The target is a HEAT repeat domain-containing protein from a Gemmatimonadota bacterium, or possibly one domain of it: MSRAFIKEDHDEPTPKYQLPDPESSYYKEAAAWALIQGADQGDSRSAELATSYRWGDPTLASCVLSILKEAETSGEDRVAQLARRFLKATRQSESP

The starting binder is an antibody Fv: VH: QVQLQQSRAELARPGASVKMSCKASGYTFTYNYMQWVKQRPGQALEWIGYIDFDDDERKNNQKFKDKATLTADKSSSTAYMQLSSLTSDDSAVYYCAREDFLTEYWGQGTTLTVSS VL: DIVLTQSPAILSVTPGDSVSLSCRASQSISYDLHWYQQRSHESPRLLITYANELQSGIPSRFSGNGSGTDFTLNINSVETEDFGMYFCQQRLNGIITFGGGTKLEIK

Predicted starting complex, target first:
């Protein structure tokens, strides 16, 4: 019953990242988390494509700093490590 | 308690070189990034460059490219800056500073006086 | 290169006054603007990162705002320990520049 032979003909895959409307005031925060998630999974490119932000984008720096503060308080060492790598990248990027 | 201890004041003649140090103590960081800053008396802060202890990445202010050489010894947690071909314009206080994005620590400064 | 212009150069106030210090960047630096305090004969101290993120241990009378090219440091009810120099700094792409400073002095 749950696996009927007629299935919906969709080319839309399930989104890897849960992102709000790009016009949302929360979009940058969600994008920062998605970039951290992508890096943790070894797939930063998928997060960059989904969010339209590149790793080390300085416009996300304050969001990533907030992530770092929370991760340090909660003992989330991997998240803290990735947040620091992001913040370091905001200072080492060559501007085009 | 995190501390950055800088080497003592230097008196030098024009044309000489000096090497000053900045020793970090009292912490364990997974990230080792040291900045150097110049301040002449009564003037603004001027960035010289940085060095990352972990991967030896460096970046200098172009103004100081031929003036300042940054090195580091990770085993002793010590950063060094050598200033060459000294002139009176090099007379200043030089600071090291270190950060981990949540906190920032500054050394006490090393005064360099260049006089003939 | 990005130039940071601070104004006023000198601000004379009485303790208890509220003040605003300005920093203008020659091109957009997004939120990559940081504020430092330097008291006489001391090393600089970081007050605010990324325009508005107050550092741990810094009194809540300090605050920052702005983005792009125009930034402000606010000090509500200035206290005697607040007198000294204030510098803004930008770090975009790892190239650091400082503003010329604002001297906050007692009237």
């Amino acid at each position: 019953m749950s696996r009927a032979f007629i299935k919906e003909d969709h080319d839309e895959p399930t989104p890897k990242y849960q992102l709000p409307d790009p016009e949302s005031s929360y979009y940058k925060e969600a994008a920062a988390w998605a970039l951290i998630q992508g890096a943790d999974q070894g797939d930063s490119r998928s997060a960059e494509l989904a969010t339209s932000y590149r790793w080390g984008d300085p416009t996300l720096a304050s969001c990533v700093l907030s992530i770092l503060k929370e991760a340090e308080t909660s003992g989330e060492d991997r998240v803290a490590q990735l947040a620091r790598r992001f913040l370091k990248a905001t200072r080492q990027s060559e501007s085009p | 308690q995190v501390q950055l201890q800088q080497s003592r004041a230097e008196l030098a003649r024009p044309g000489a070189s000096v090497k000053m140090s900045c020793k970090a103590s009292g912490y364990t960081f997974t990230y080792n990034y040291m900045q150097w800053v110049k301040q002449r008396p009564g003037q603004a802060l001027e960035w010289i460059g940085y060095i990352d202890f972990d991967d030896d990445e460096r970046k200098n202010n172009q103004k100081f490219k031929d003036k300042a050489t940054l090195t580091a010894d990770k085993s002793s947690s010590t950063a060094y800056m050598q200033l060459s071909s000294l002139t009176s314009d090099d007379s200043a206080v030089y600071y090291c500073a270190r950060e981990d994005f949540l906190t920032e620590y500054w050394g006490q400064g090393t005064t360099l006086t260049v006089s003939s | 290169d990005i130039v940071l212009t601070q104004s006023p150069a000198i601000l004379s106030v009485t303790p208890g006054d509220s003040v605003s210090l300005s920093c203008r960047a020659s091109q957009s630096i997004s939120y990559d603007l940081h504020w430092y305090q330097q008291r006489s004969h001391e090393s600089p101290r970081l007050l605010i990162t990324y325009a508005n993120e107050l550092q741990s241990g810094i009194p809540s009378r300090f605050s920052g705002n702005g983005s792009g090219t125009d930034f402000t440091l606010n000090i509500n009810s200035v206290e005697t320990e607040d007198f000294g120099m204030y510098f803004c700094q930008q770090r975009l792409n790892g190239i650091i520049t400082f503003g010329g400073g604002t001297k906050l002095e007692i009237k």

HC and LC mark its heavy and light chains, each numbered sequentially. The site is mostly helical. HC F101 lies against target R84, L87, K88 and R91, with acidic HC residues pairing with the positive charges, while the LC covers target P58, A61 and L65. All structures and binding outcomes here are computer predictions, not measurements, with designs ranked by how a model scores the interface.

## Step 1: LC 31 and 53

What does LC Y31E/E53H do in CDR-L1 and CDR-L2?

Result: Computed binding goes up sharply, and both mutations are kept. LC E31 hydrogen-bonds to target S62, where the tyrosine had no steady partner. LC H53 gives up a salt bridge to target K69 but also bonds to S62 and rests against L65 and S66. Engaging the serine with polar groups probably helps, though neither mutation is tested alone.

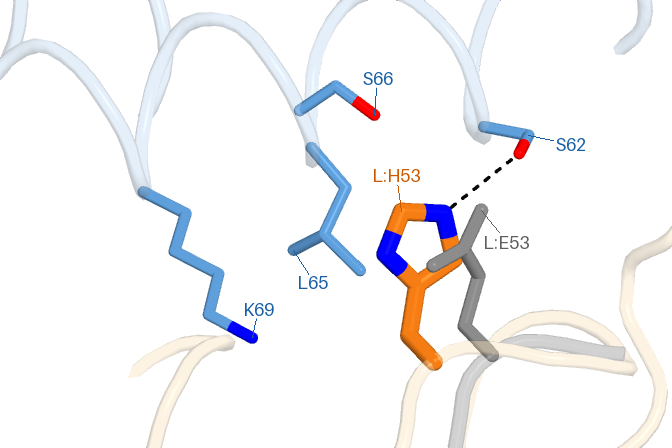
LC E53H, old side chain in gray and new in orange, with target S62, L65, S66 and K69 in blue. Throughout, dashed lines are the polar contacts of just the one model drawn; the description keeps to bonds found in a majority of the models.

## Step 2: HC 55 and LC 93

How does HC D55Y/LC N93Q fare?

Result: It ranks about level and is not kept. HC Y55 replaces a salt bridge to target K88 with packing, and LC Q93 trades a backbone hydrogen bond to target T90 for contact with S93. Neither original interaction seems essential.

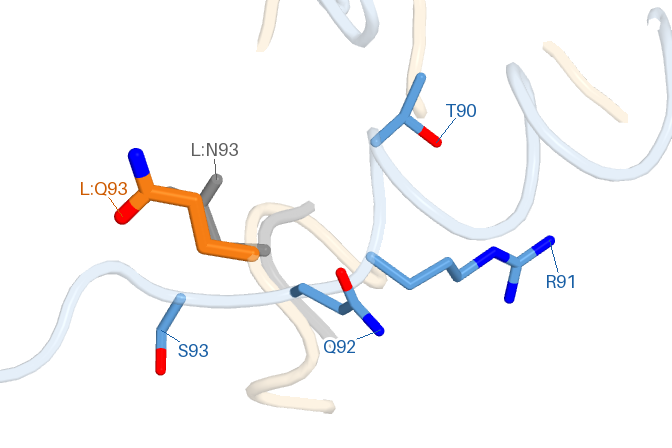
LC N93Q beside target T90, R91, Q92 and S93.

## Step 3: LC 30 and 92

What happens with LC S30L/L92E?

Result: It is far inferior by the score, and the model cannot place it reliably. Both original residues sit by target P58. A charged glutamate may suit that nonpolar ring poorly, or the new leucine may crowd it.

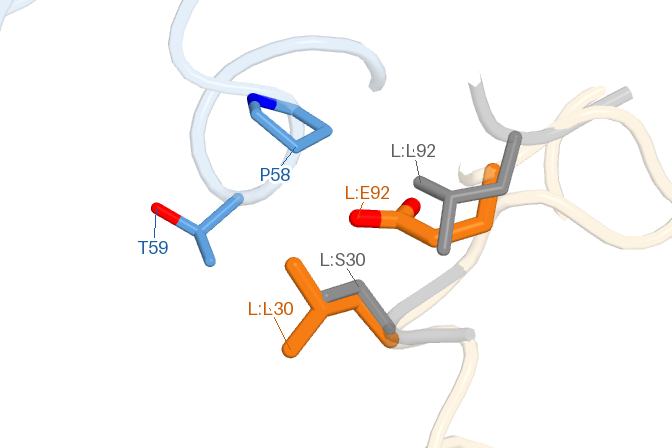
LC S30L/L92E laid onto the earlier pose, near target P58 and T59.

## Step 4: HC 100

What does HC D100N do in CDR-H3?

Result: It ranks higher and becomes the best design so far. The neutral amide loses the salt bridge to target R84 but retains the backbone hydrogen bond. Elsewhere, LC S30 settles against target P58, while LC E31 loses its bond to target S62. These contacts do not clearly explain the gain.

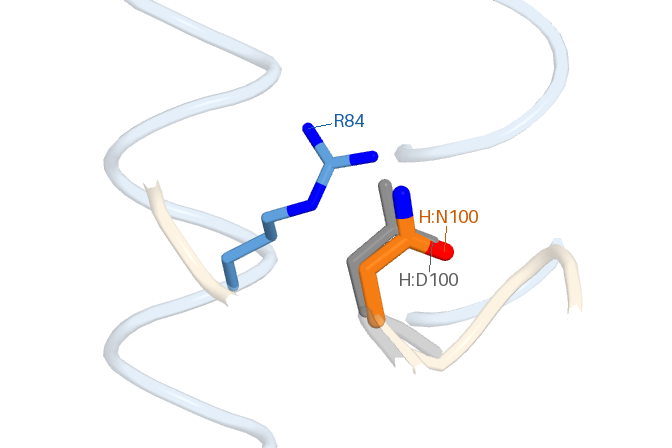
HC D100N next to target R84.

## Step 5: HC 52 and LC 50

Where does HC D52W/LC Y50L rank?

Result: Far below the best design so far. HC W52 exchanges a salt bridge for packing against target K88 and R91. LC L50 meets target P58 instead of A61 and L65, and HC N100 loses its bond to target R84, suggesting that the whole binder shifts.

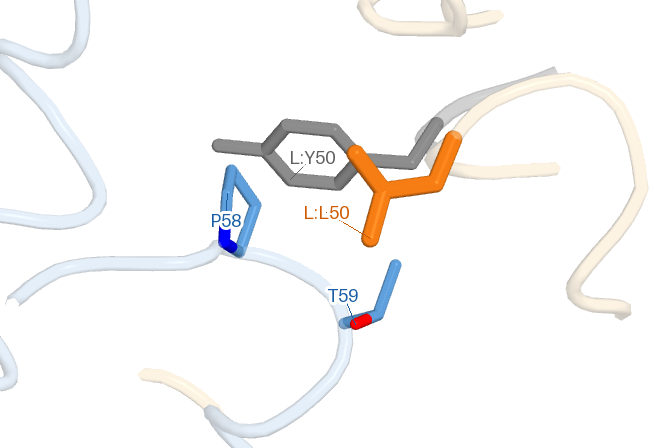
LC Y50L near target P58 and T59, with the old binder laid onto the new pose.

## Step 6: HC 31 and 33

What follows from HC Y31R/Y33F in CDR-H1?

Result: Computed binding holds steady, and the pair is dropped. HC R31 loses a hydrogen bond to target Q81 and brings positive charge near R84. New contacts with target K88, packing from HC F33 and a salt bridge from HC E57, may compensate.

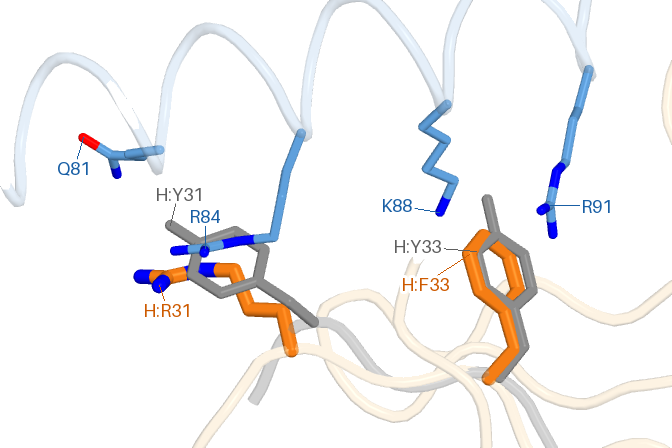
HC Y31R/Y33F with target Q81, R84, K88 and R91.

## Step 7: LC 30 and 50

How does LC S30R/Y50R compare?

Result: It ranks far lower, with no dependable pose. The original serine lies against target P58 and T59, and the tyrosine against A61 and L65. Long, charged side chains plausibly fit this largely nonpolar surface badly.

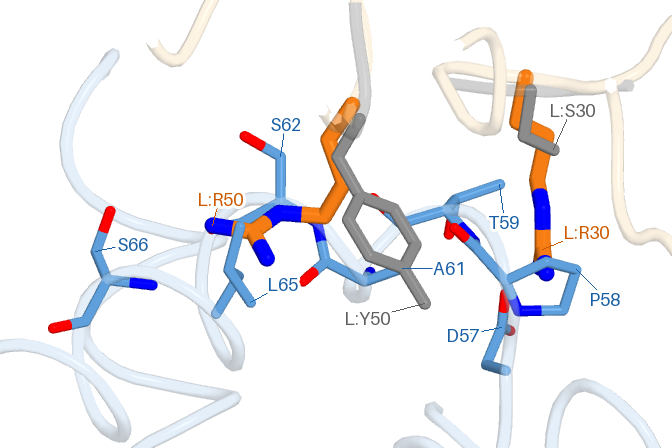
LC S30R/Y50R laid onto the earlier pose, around target P58, T59, A61 and L65.

## Step 8: HC 31 and LC 93

What about HC Y31D/LC N93S?

Result: It roughly ties, so nothing carries forward. HC D31 loses target Q81 and only grazes R84. LC S93 preserves the hydrogen bond to target T90, which runs between backbones and so need not depend on asparagine.

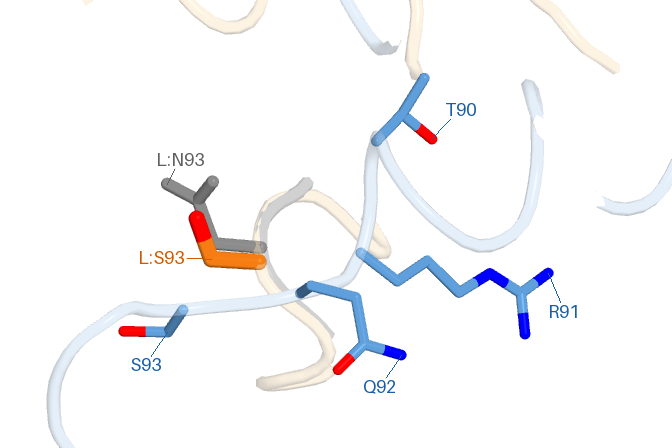
LC N93S alongside target T90, R91, Q92 and S93.

## Step 9: LC 52 and 96

What does LC N52H/I96F do in CDR-L2 and CDR-L3?

Result: It is superior by the score, and both mutations stay. LC H52 hydrogen-bonds to target S62, which the asparagine only brushed. LC F96 reaches target R91, where isoleucine made no lasting contact. Aromatic rings often lie well against arginine, but either mutation could account for the gain.

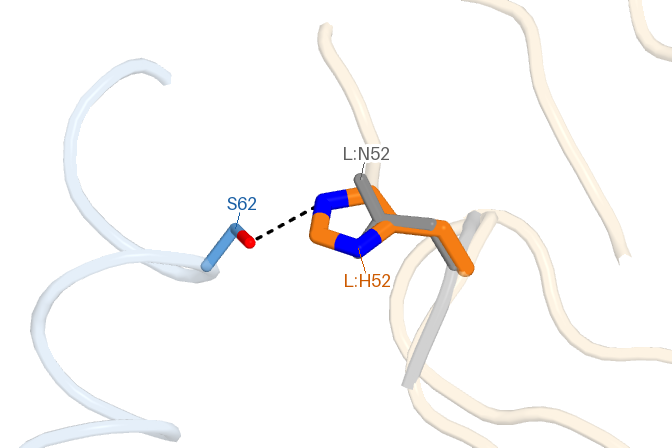
LC N52H beside target S62.

## Step 10: HC 33 and LC 91

How does HC Y33L/LC R91Y turn out?

Result: Computed binding goes down steeply. LC Y91 replaces a like-charge encounter with a hydrogen bond to target R91, which looks favorable. However, HC L33 hardly reaches that arginine, and LC S30 comes away from target P58 and T59. Those losses may outweigh the new bond.

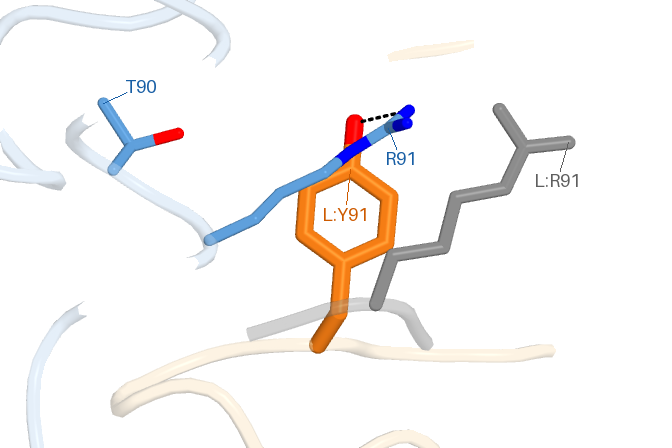
LC R91Y with target T90 and R91.

## Step 11: LC 54 and 96

Where does LC L54R/F96M land?

Result: It ranks lower. LC 54 still only skims target K69, and LC M96 still touches target R91, so the contacts reveal little. Losing the ring or adding positive charge near the lysine could be responsible.

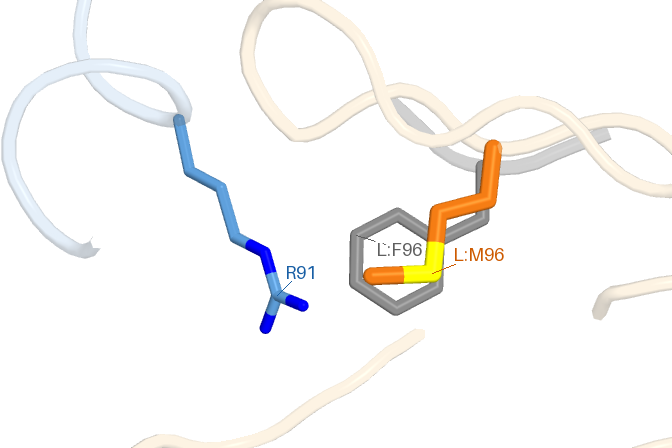
LC F96M next to target R91.

## Step 12: HC 30 and 101

What is the effect of HC T30W/F101D?

Result: The design is much inferior by the score. Where HC F101 spanned target R84, L87, K88 and R91, the aspartate retains packing only with L87. It forms a salt bridge to target R91, but HC E99 loses its own, and HC W30 leaves target R84. Removing the broad aromatic contact is a likely cause.

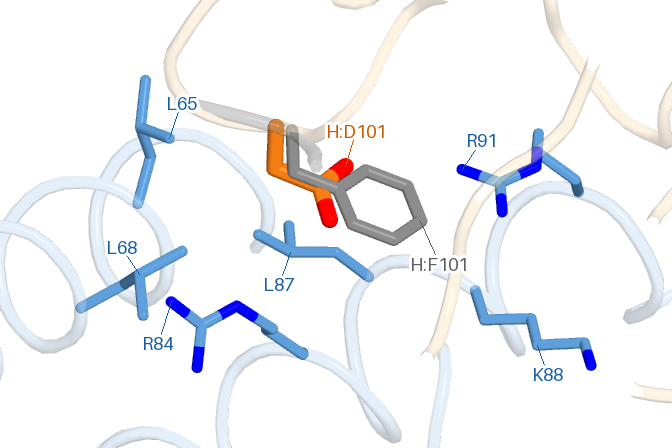
HC F101D among target L65, L68, R84, L87, K88 and R91.

## Step 13: HC 52 and 59

What does HC D52L/K59E do in CDR-H2?

Result: The ranking barely moves, and the best design so far stands. HC E59 loses the lysine's hydrogen bond to the target R91 backbone. HC L52 leans on target K88 while HC E57 takes over the salt bridge, suggesting that this loop's acids can cover for one another.

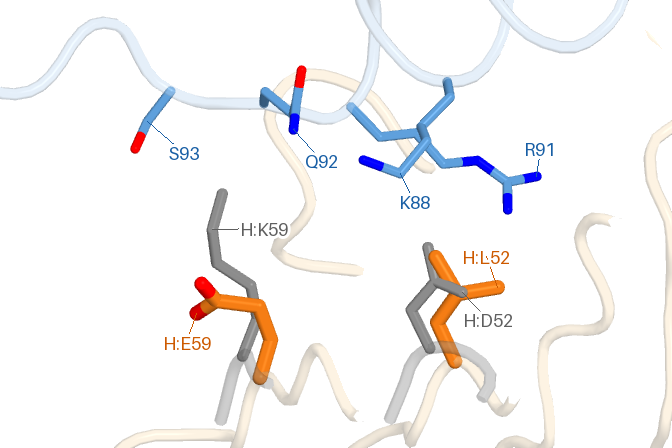
HC D52L/K59E near target K88, R91, Q92 and S93.

## Step 14: LC 92

How does LC L92R fare?

Result: Computed binding goes down. The arginine still meets target P58, but LC N93 moves its backbone bond from target T90 to R91, and HC K59 and LC H53 lose bonds to the target backbone. The longer, charged side chain may unsettle the fit.

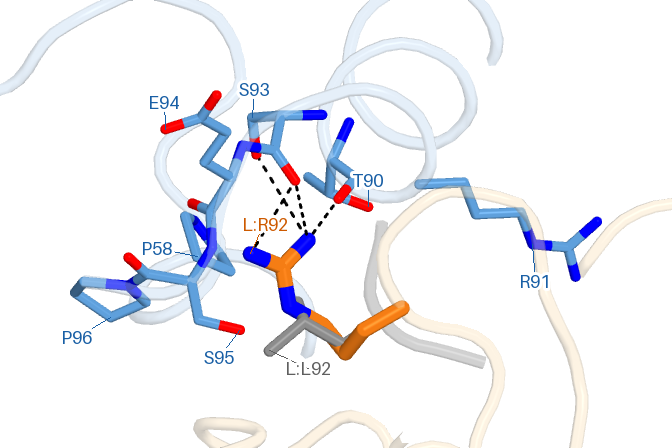
LC L92R with target P58, T90, R91 and S93 through P96.

## Step 15: HC 50 and LC 30

What comes of HC Y50W/LC S30D?

Result: It ranks lower. Either ring at HC 50 scarcely meets target R91. LC D30 loosens contact with target P58 and T59, and LC Y50 loses target L87. Aspartate may be harder to bury here than serine.

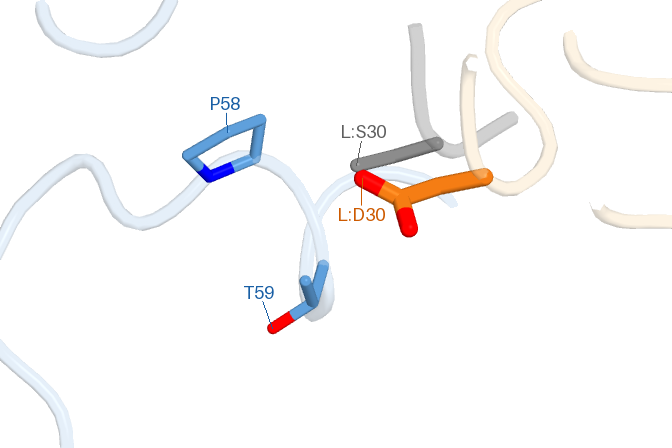
LC S30D beside target P58 and T59.

## Step 16: LC 96

What happens with LC F96W?

Result: Computed binding falls a long way. Tryptophan fails to hold the contact with target R91, and LC packing against target P58 and L87 is reduced, although contacts with S62 grow. The larger ring is probably a poor fit, so aromatic character alone seems insufficient.

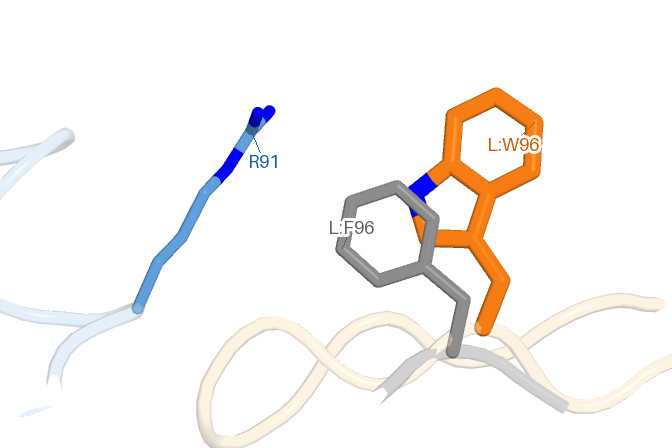
LC F96W near target R91.

## Step 17: HC 100 and LC 31

How does HC N100R/LC E31Y compare?

Result: It is far inferior by the score, and its placement is uncertain. HC R100 could repel target R84, while LC Y31 undoes part of step 1. Their separate effects are unknown.

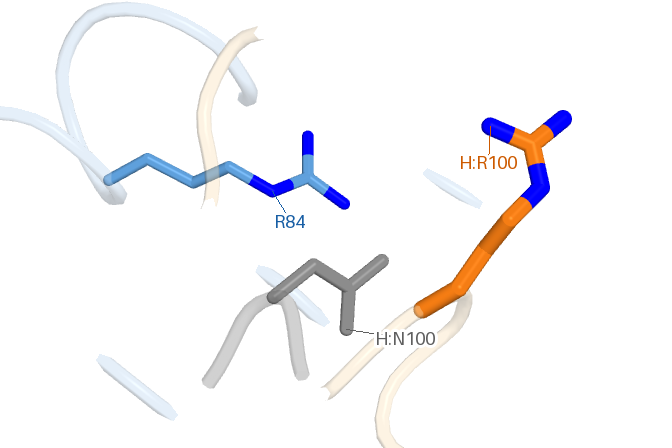
HC N100R laid onto the earlier pose, beside target R84.

## What the target wants

The best design overall comes from step 9. It carries HC D100N and LC Y31E/N52H/E53H/I96F, ranks far above the start and has a confidently predicted interface: VH: QVQLQQSRAELARPGASVKMSCKASGYTFTYNYMQWVKQRPGQALEWIGYIDFDDDERKNNQKFKDKATLTADKSSSTAYMQLSSLTSDDSAVYYCARENFLTEYWGQGTTLTVSS VL: DIVLTQSPAILSVTPGDSVSLSCRASQSISEDLHWYQQRSHESPRLLITYAHHLQSGIPSRFSGNGSGTDFTLNINSVETEDFGMYFCQQRLNGIFTFGGGTKLEIK

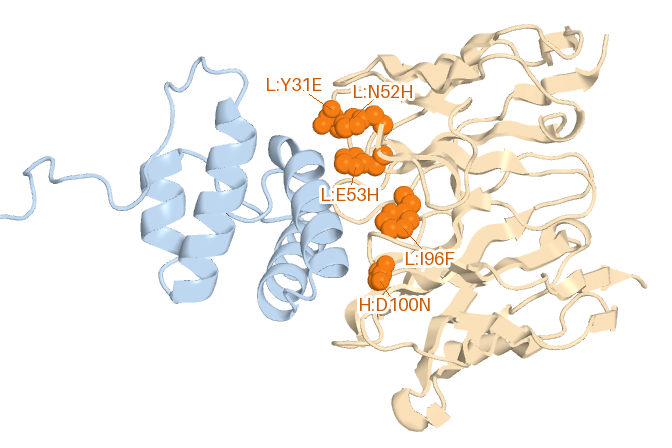
The final complex, with the target in pale blue, the binder in pale orange and mutated side chains as orange spheres.

The predictions favor aromatic packing around target R91, from HC F101, HC Y33 and LC F96, with HC E99 supplying a countercharge and the CDR-H2 acids pairing with target K88. Beside target R84, neutral asparagine at HC 100 outranks aspartate.

Across the rest of the site, they favor tyrosine at LC 50 against target A61, L65 and L87, and hydrogen-bonding histidines at LC 52 and 53 facing target S62, with LC E31 nearby. A small serine at LC 30 and a leucine at LC 92 flank target P58. HC L102, never mutated, covers target L65, L68, K69 and E72.

HC 31, HC 55 and LC 93 appear tolerant of change. The clearest things to avoid are tryptophan at LC 96 and arginine at LC 92, each tested alone. Paired mutations also argue, less directly, against bulk or charge at LC 30, arginine at HC 100, and removing the rings at HC 33, HC 101 or LC 50.